# An Antibody Against a Lipocalin-Like Domain

A proline in a loop of the target, a lipocalin-like domain-containing protein from *Paenimyroides*, lay where both chains of an antibody Fv met it. Nearby, leucines on the target's strands offered a hydrophobic patch.

Target sequence: MKKLLLLFAFISLISCTSEENFKRADISGEWKMTAYLGFVPELPQIEKGSVVWNIGATNISMTNNSEHAYVSQEGTFSYLWLNAETILINYPDFPGYYKVNLLDGKLRLTRTVQPGTPEVSDQPVLEFEK

Starting antibody: VH: QVQLVQSGAEVKKPGSSVKVSCKASGYGVLVYELHWVRQAPGQGLEWMGWIIMVFGTAQYNEKFKGRVTITADKSTSTAYMELSSLRSEDTAVYYCARWGDNFLYWGQGTTVTVSS VL: DIQMTQSPSSLSASVGDRVTITCKASQNIRNGLAWYQQKPGKAPKSLISSDNKLASGVPSRFSGSGSGTDFTLTISSLQPEDFATYFCQQYYTNPWTFGQGTKVEIK

Structure prediction before any mutation:
Amino acid sequence: MKKLLLLFAFISLISCTSEENFKRADISGEWKMTAYLGFVPELPQIEKGSVVWNIGATNISMTNNSEHAYVSQEGTFSYLWLNAETILINYPDFPGYYKVNLLDGKLRLTRTVQPGTPEVSDQPVLEFEK
Amino acid sequence: QVQLVQSGAEVKKPGSSVKVSCKASGYGVLVYELHWVRQAPGQGLEWMGWIIMVFGTAQYNEKFKGRVTITADKSTSTAYMELSSLRSEDTAVYYCARWGDNFLYWGQGTTVTVSS
Amino acid sequence: DIQMTQSPSSLSASVGDRVTITCKASQNIRNGLAWYQQKPGKAPKSLISSDNKLASGVPSRFSGSGSGTDFTLTISSLQPEDFATYFCQQYYTNPWTFGQGTKVEIK
């Protein structure tokens, strides 16, 4: 009885936190980074399979076996959708806000700020394929 | 509408602790950054840290690390800022604030007076 | 931490005067600067964010300019309700830092 009630309360809380109605791209699955378009003198070459994000329903597992520590975190982090186009990844030391674009089997994550915060220019882009 | 309502004024002795509450309402209350800022009398503003309530994840200005703890109660949409080992220079108005529509929404402020 | 140096610390002006307040960042903060007005006993009120956007209800006599390290708030024709303290804030990186304020007083 009490455990079932707590499960229903938890489900209700999740529903309340997502009460805004919007459509989301289906970004689930295993994604292999193909490019990091950042503010560096020379764009890094990413060997396919060296940086992998496994995107689940509530977590992303990130592996970074590349020579470029800055292109991806390493570990498993919770995430959620803030609106139809923006996710928040709960990194240990900072929040990761990304605009999501899924087109022709290519996933683009553009680093951004929290929605409703004034935008800051020159944001890096992460590109992935399955 | 975004609203931030804070707990009432407090008078404290040096060496004690204070816990200020900020009840938030409006869109995105659990998933948006909630920041804490203080202002000593006749002084400028000083950022203390922030929390995202749904994760319970908090970050602190290194200046206050070890004395400040920011927590939340998701069920009441309320954040708390606790400052320990109070000193007279901690006398200030404490604000909670969050972004929305490209601008900060501010709580009404909580005056904390530390006097011996 | 990024230091925000605001000047002047105070000024006296008459209704109708043009007022200019400057804010200098110790590092490049791009366009990540906001301006606030504060009256005694009240929380700060947002005036301007990056891209020179005025907050709702803020009159067009307020304008912001600058990028990088040097920023300016201008009040083109001072009104009686504009006598207050003004702060700049950088939000480019944590910790947020604020200018020490500029008090605009009646001459």

Residues were numbered sequentially along each chain, not by an antibody scheme. That proline, target P118, touched heavy-chain W99 and N102 and light-chain S49 and Y91. All structures and binding effects were computed rather than measured.

## The heavy-chain CDR-H1 and CDR-H2 loops

In step 1, when heavy-chain Y32F was introduced, the predicted complex was about as tight as the starting one. This CDR-H1 tyrosine had rested against target Q114 and P115, whereas phenylalanine reached only Q114. The hydroxyl seemed dispensable here, but removing it gained nothing, and tyrosine stayed.

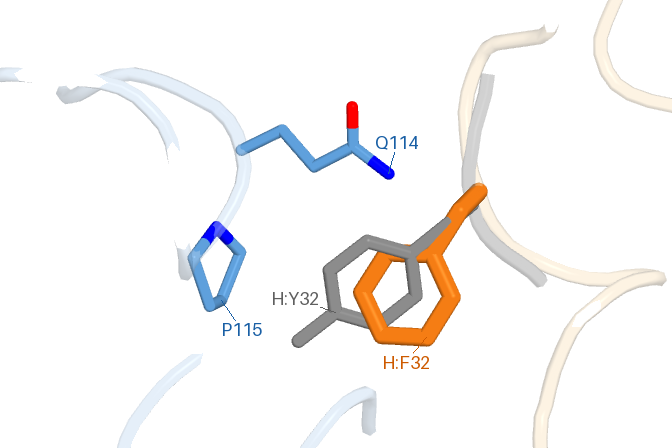
Heavy-chain Y32F is shown beside target Q114 and P115, with the old side chain gray, the new one orange and target residues blue. Dashes in these pictures mark polar contacts in a single prediction; the text goes by what most predictions agree on, which may be fewer bonds.

Step 2 examined heavy-chain Y32R and T57F with light-chain N31F, and the result was a large loss of predicted binding relative to the running best. Heavy-chain T57 had hydrogen-bonded to target N90, which a phenylalanine side chain cannot do, while light-chain N31 had only grazed target E119 to S121. Arginine also replaced the ring beside target Q114. The variant could not be placed reliably, so the cause remained uncertain.

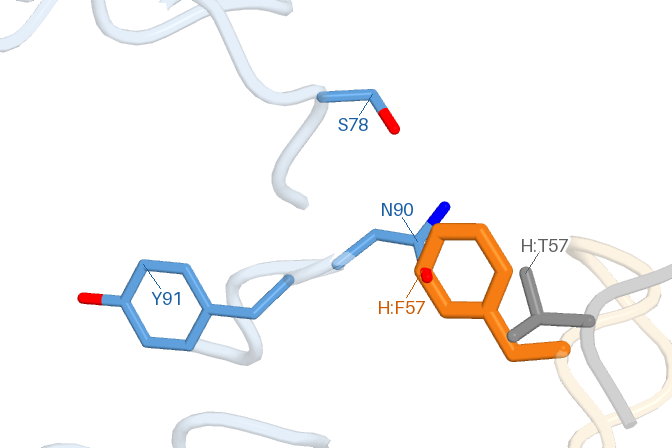
Heavy-chain T57F is overlaid on the earlier pose, near target S78, N90 and Y91.

In step 3, the modeled complex suggested that heavy-chain F55W tightened binding. This CDR-H2 phenylalanine had touched target L80, L88 and N90. Tryptophan kept those contacts and added target S78, Y79 and I89, probably because its broader ring covered more of the strand surface. This variant became the running best.

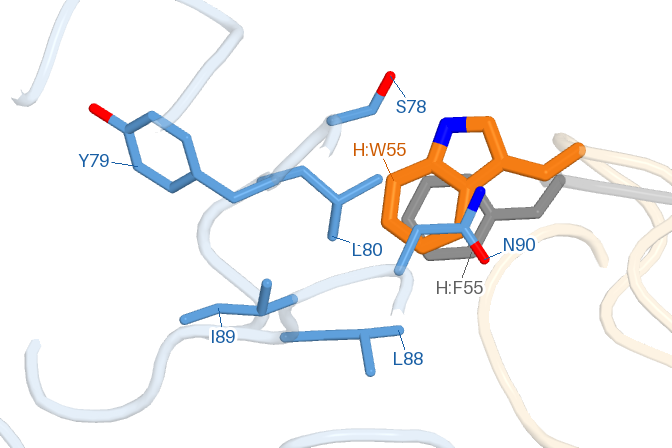
Heavy-chain F55W is shown with target S78, Y79, L80, L88, I89 and N90.

## CDR-H3 and its neighbors

When step 4 introduced heavy-chain Y32T, N102Y and F103H with light-chain N31S, the predicted complex was far weaker. In the running best, heavy-chain N102 contacted target P118 and shared a backbone hydrogen bond with target G116, which heavy-chain F103 brushed. Light-chain N31 bonded to the backbone of target S121. Crowding in CDR-H3 or loss of the CDR-H1 ring may have mattered, but no dependable pose emerged to show it.

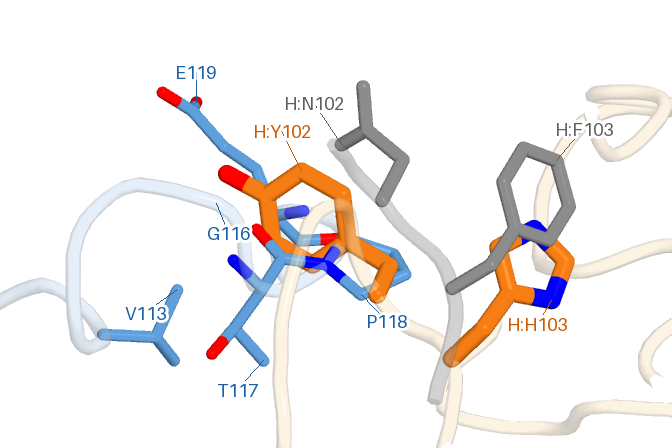
Heavy-chain N102Y and F103H are overlaid on the earlier pose, near target G116 to E119.

Step 5 tested heavy-chain V31T and E33Y with light-chain Y92R, and predicted binding fell below the running best. Heavy-chain T31 lost valine's contact with target T17 but bonded through its backbone to target Y97. Heavy-chain Y33 traded glutamate's hydrogen bond to target Y97 for one to the backbone of target P95. Light-chain R92 still touched target V120. Elsewhere, light-chain R30 lost target V120, and light-chain N31 lost its bond to target S121. These mixed changes implicated no single mutation.

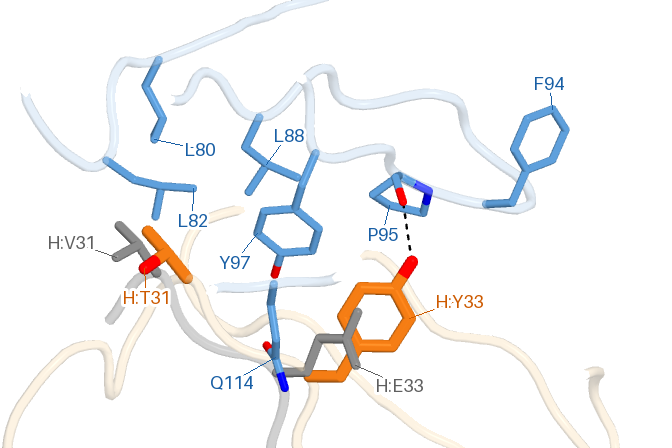
Heavy-chain V31T and E33Y are shown with target L80, L82, P95, Y97 and Q114.

Modeling in step 6 suggested that heavy-chain G28V, W99S and G100S greatly loosened binding. Heavy-chain W99 had lain against target T117 and P118, whereas heavy-chain G100 only skimmed target G116 and heavy-chain G28 made no lasting contact. Aromatic rings pack well against proline, so losing tryptophan was a plausible cause, although the variant's placement was unresolved.

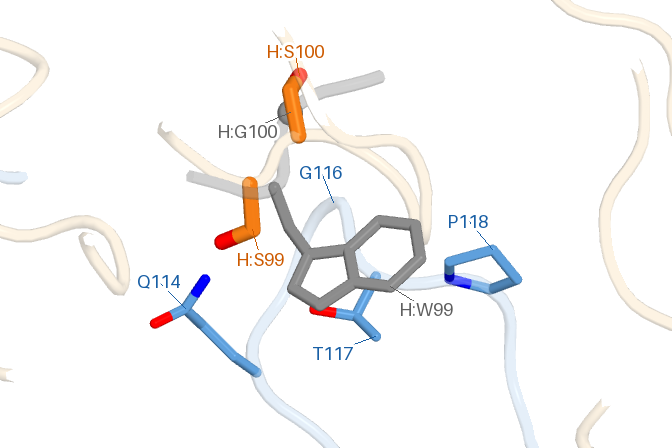
Heavy-chain W99S and G100S are overlaid on the earlier pose, near target G116, T117 and P118.

When heavy-chain G100L and N102E and light-chain R30N were introduced in step 7, the complex was predicted to be much weaker. Light-chain R30 had formed a salt bridge with target D122, which neutral asparagine could not preserve. The heavy-chain mutations added bulk and charge where CDR-H3 had approached target G116. Without a trustworthy structure, either explanation remained possible.

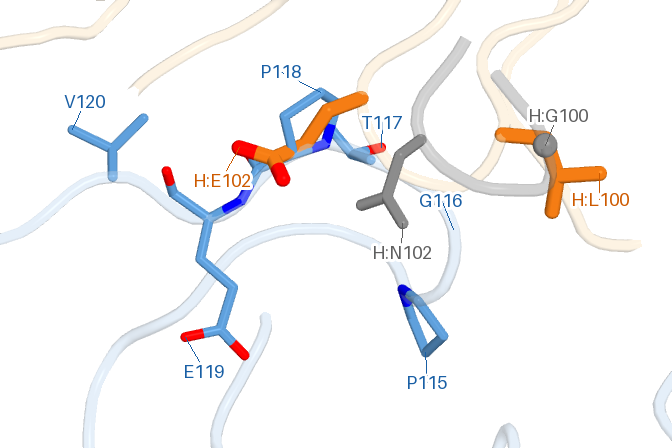
Heavy-chain N102E and G100L are overlaid on the earlier pose, near target P115 to V120.

Step 8 examined heavy-chain W99Y and F103Y with light-chain S50R, and the result was a steep predicted loss. Light-chain S50 had hydrogen-bonded to the backbone of target E119, where a long arginine might not fit. Tyrosine may also have covered target T117 and P118 less well than heavy-chain W99 had. The model was too uncertain to separate these effects.

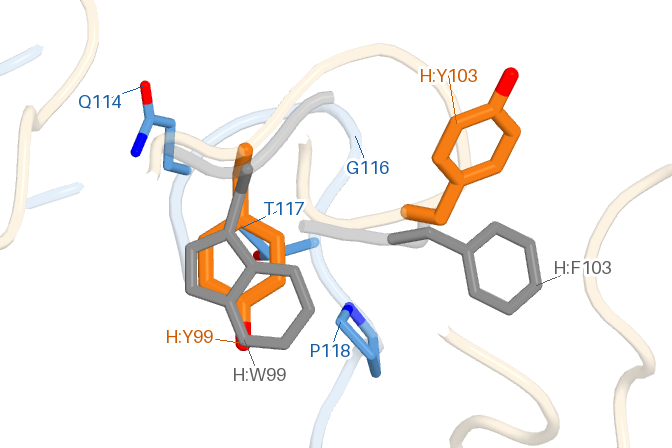
Heavy-chain W99Y and F103Y are shown with target Q114, G116, T117 and P118.

In step 9, the model suggested that heavy-chain V31W, E33H and G100M with light-chain Y92Q sharply loosened binding. Heavy-chain V31 had nestled against target T17, L80 and L82, heavy-chain E33 had bonded to target Y97, and light-chain Y92 had touched target V120. No convincing pose was found, perhaps because tryptophan and methionine needed more room than the small residues they replaced.

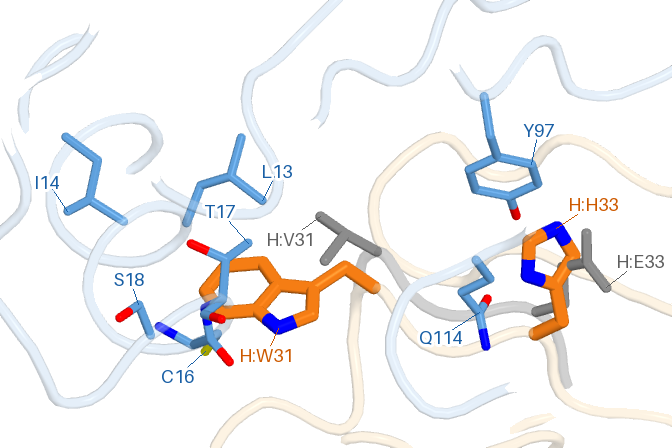
Heavy-chain V31W and E33H are overlaid on the earlier pose, near target T17, Y97 and Q114.

## The light-chain loops and CDR-H1

When step 10 introduced light-chain N31A, S49N and Y91W, the predicted complex was far weaker. Light-chain Y91 had contacted target T117, P118 and V120, with light-chain framework residue S49 also against the proline. Enlarging both may have crowded the target loop, while alanine could not supply a side-chain bond to target S121. The new arrangement could not be modeled with confidence.

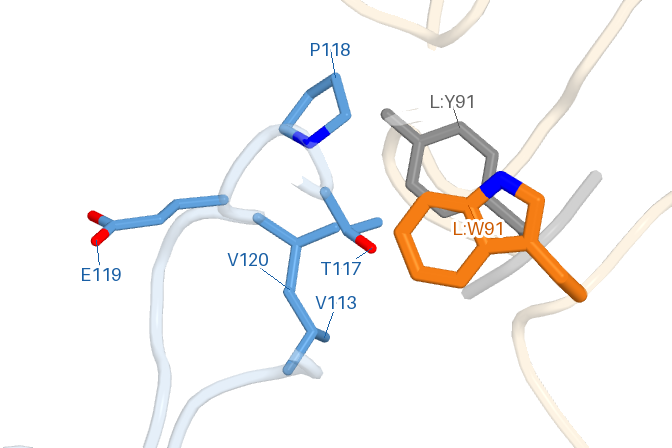
Light-chain Y91W is shown with target T117, P118, E119 and V120.

Step 11 tested heavy-chain V31T with light-chain Y92R and P95Y, and the result was a predicted gain over the running best. Heavy-chain T31 kept target L80 but lost T17 and L82, and light-chain R92 retained target V120. Light-chain Y95 lightly touched target D93, whereas proline had made no stable contact. Heavy-chain Q59 gained a hydrogen bond to the backbone of target P92, although light-chain R30 lost target V120. The benefit may have been indirect, and no mutation was isolated. All three were carried forward.

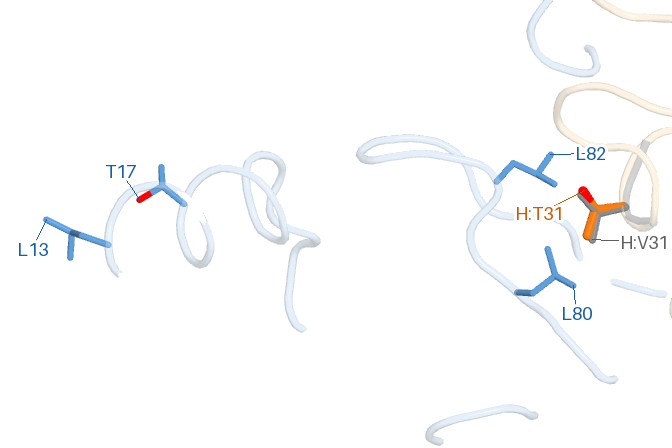
Heavy-chain V31T is shown with target L13, T17, L80 and L82.

The modeled complex in step 12 suggested that heavy-chain Y32H and E33G with light-chain N31G and G32D greatly loosened binding. Heavy-chain H32 kept a hydrogen bond to the backbone of target P115 but lost packing there. Heavy-chain G33 retained its backbone bond to target Q114 while giving up target P95 and Y97. Light-chain G31 released target V120 and S121, and heavy-chain Q59 lost target P92 and D93. New contacts, including light-chain D32 against target V120, apparently could not compensate.

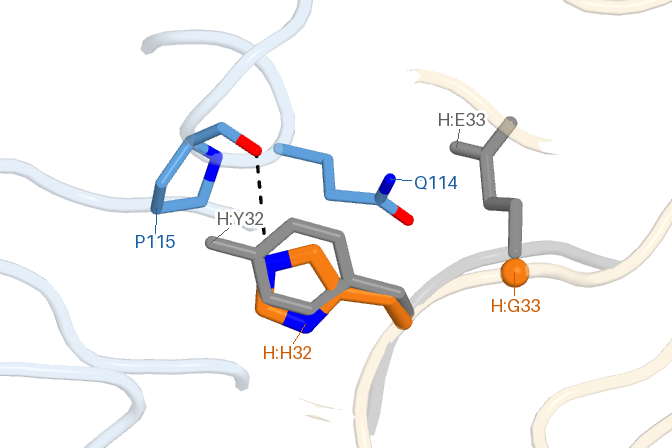
Heavy-chain Y32H and E33G are shown near target Q114 and P115, with the old binder overlaid on the new pose.

When heavy-chain E33Y and light-chain R30K, K53T and N94S were introduced in step 13, the predicted complex was tighter. Heavy-chain Y33 kept the packing against target P95 and Y97, moving the side-chain hydrogen bond from Y97 to the P95 backbone. Heavy-chain T31 gained a backbone bond to target Y97, while heavy-chain Y32 lost its bond to target P115. Light-chain K30 preserved the salt bridge to target D122, light-chain S94 lost contact with target P95, and light-chain position 53 remained unengaged.

All four mutations were kept. The running best now contained every mutation from the unsuccessful step 5, suggesting that their value depended on the surrounding sequence.

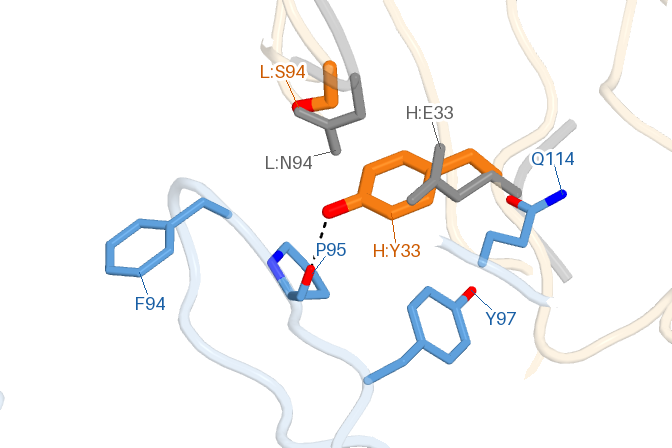
Heavy-chain E33Y and light-chain N94S are shown with target F94, P95, Y97 and Q114.

Step 14 examined heavy-chain G100A with light-chain N31L, G32Y and Y91T, and the result was a large predicted loss. Heavy-chain G100 had shared a backbone bond with target G116. Light-chain N31 had bonded to the backbone of target E119 and S121, and light-chain Y91 to that of P118. Leucine lacked the amide, threonine lacked the reach, and tyrosine added bulk where light-chain G32 had grazed target V120. Any of these could have contributed, but the variant had no reliable pose.

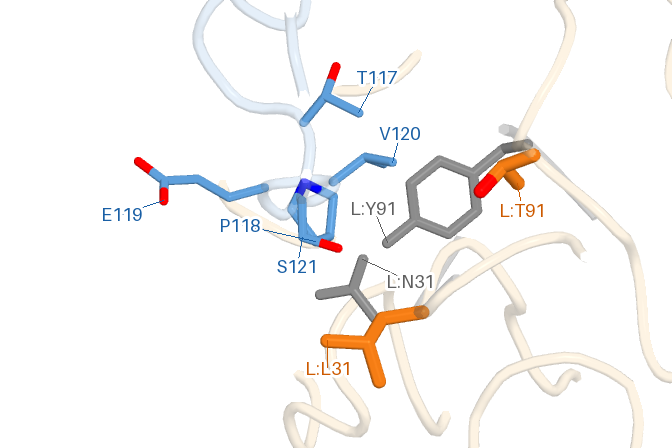
Light-chain Y91T and N31L are overlaid on the earlier pose, near target T117 to S121.

## The whole interface

The overall best came from step 13 and was predicted to bind far better than the start, with a confidently modeled interface. It carried heavy-chain V31T, E33Y and F55W and light-chain R30K, K53T, Y92R, N94S and P95Y.

Final antibody: VH: QVQLVQSGAEVKKPGSSVKVSCKASGYGVLTYYLHWVRQAPGQGLEWMGWIIMVWGTAQYNEKFKGRVTITADKSTSTAYMELSSLRSEDTAVYYCARWGDNFLYWGQGTTVTVSS VL: DIQMTQSPSSLSASVGDRVTITCKASQNIKNGLAWYQQKPGKAPKSLISSDNTLASGVPSRFSGSGSGTDFTLTISSLQPEDFATYFCQQYRTSYWTFGQGTKVEIK

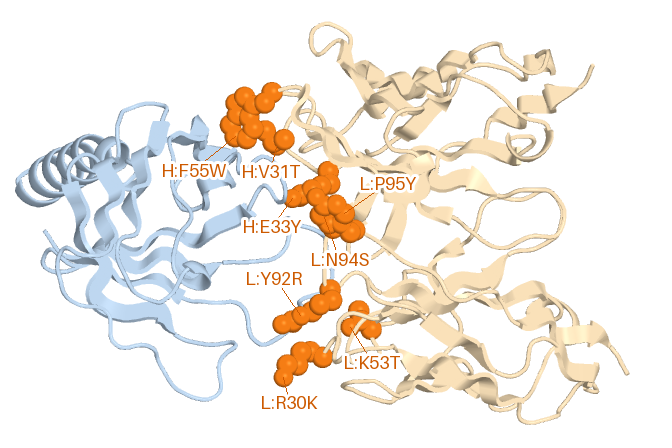
The final complex is shown with the target pale blue, the binder pale orange and side chains that differ from the start as orange spheres.

Over target L80 and L88, the predictions favored a broad aromatic: tryptophan at heavy-chain 55 was the only gain traced to a single mutation. Along target N90 to Y97, the favored design supplied hydrogen-bonding side chains at heavy-chain Y33, T57 and Q59 and light-chain Y95.

Around the target's P118 loop, the predictions favored aromatics at heavy-chain Y32 and W99 and light-chain Y91, backbone pairing between CDR-H3 and target G116, an amide at light-chain 31, and a positive charge at light-chain 30 facing target D122. They argued against enlarging heavy-chain G100 or light-chain G32, S49 and S50, and against replacing heavy-chain W99 and N102 or light-chain N31 and Y91, although those changes were tested only in combinations.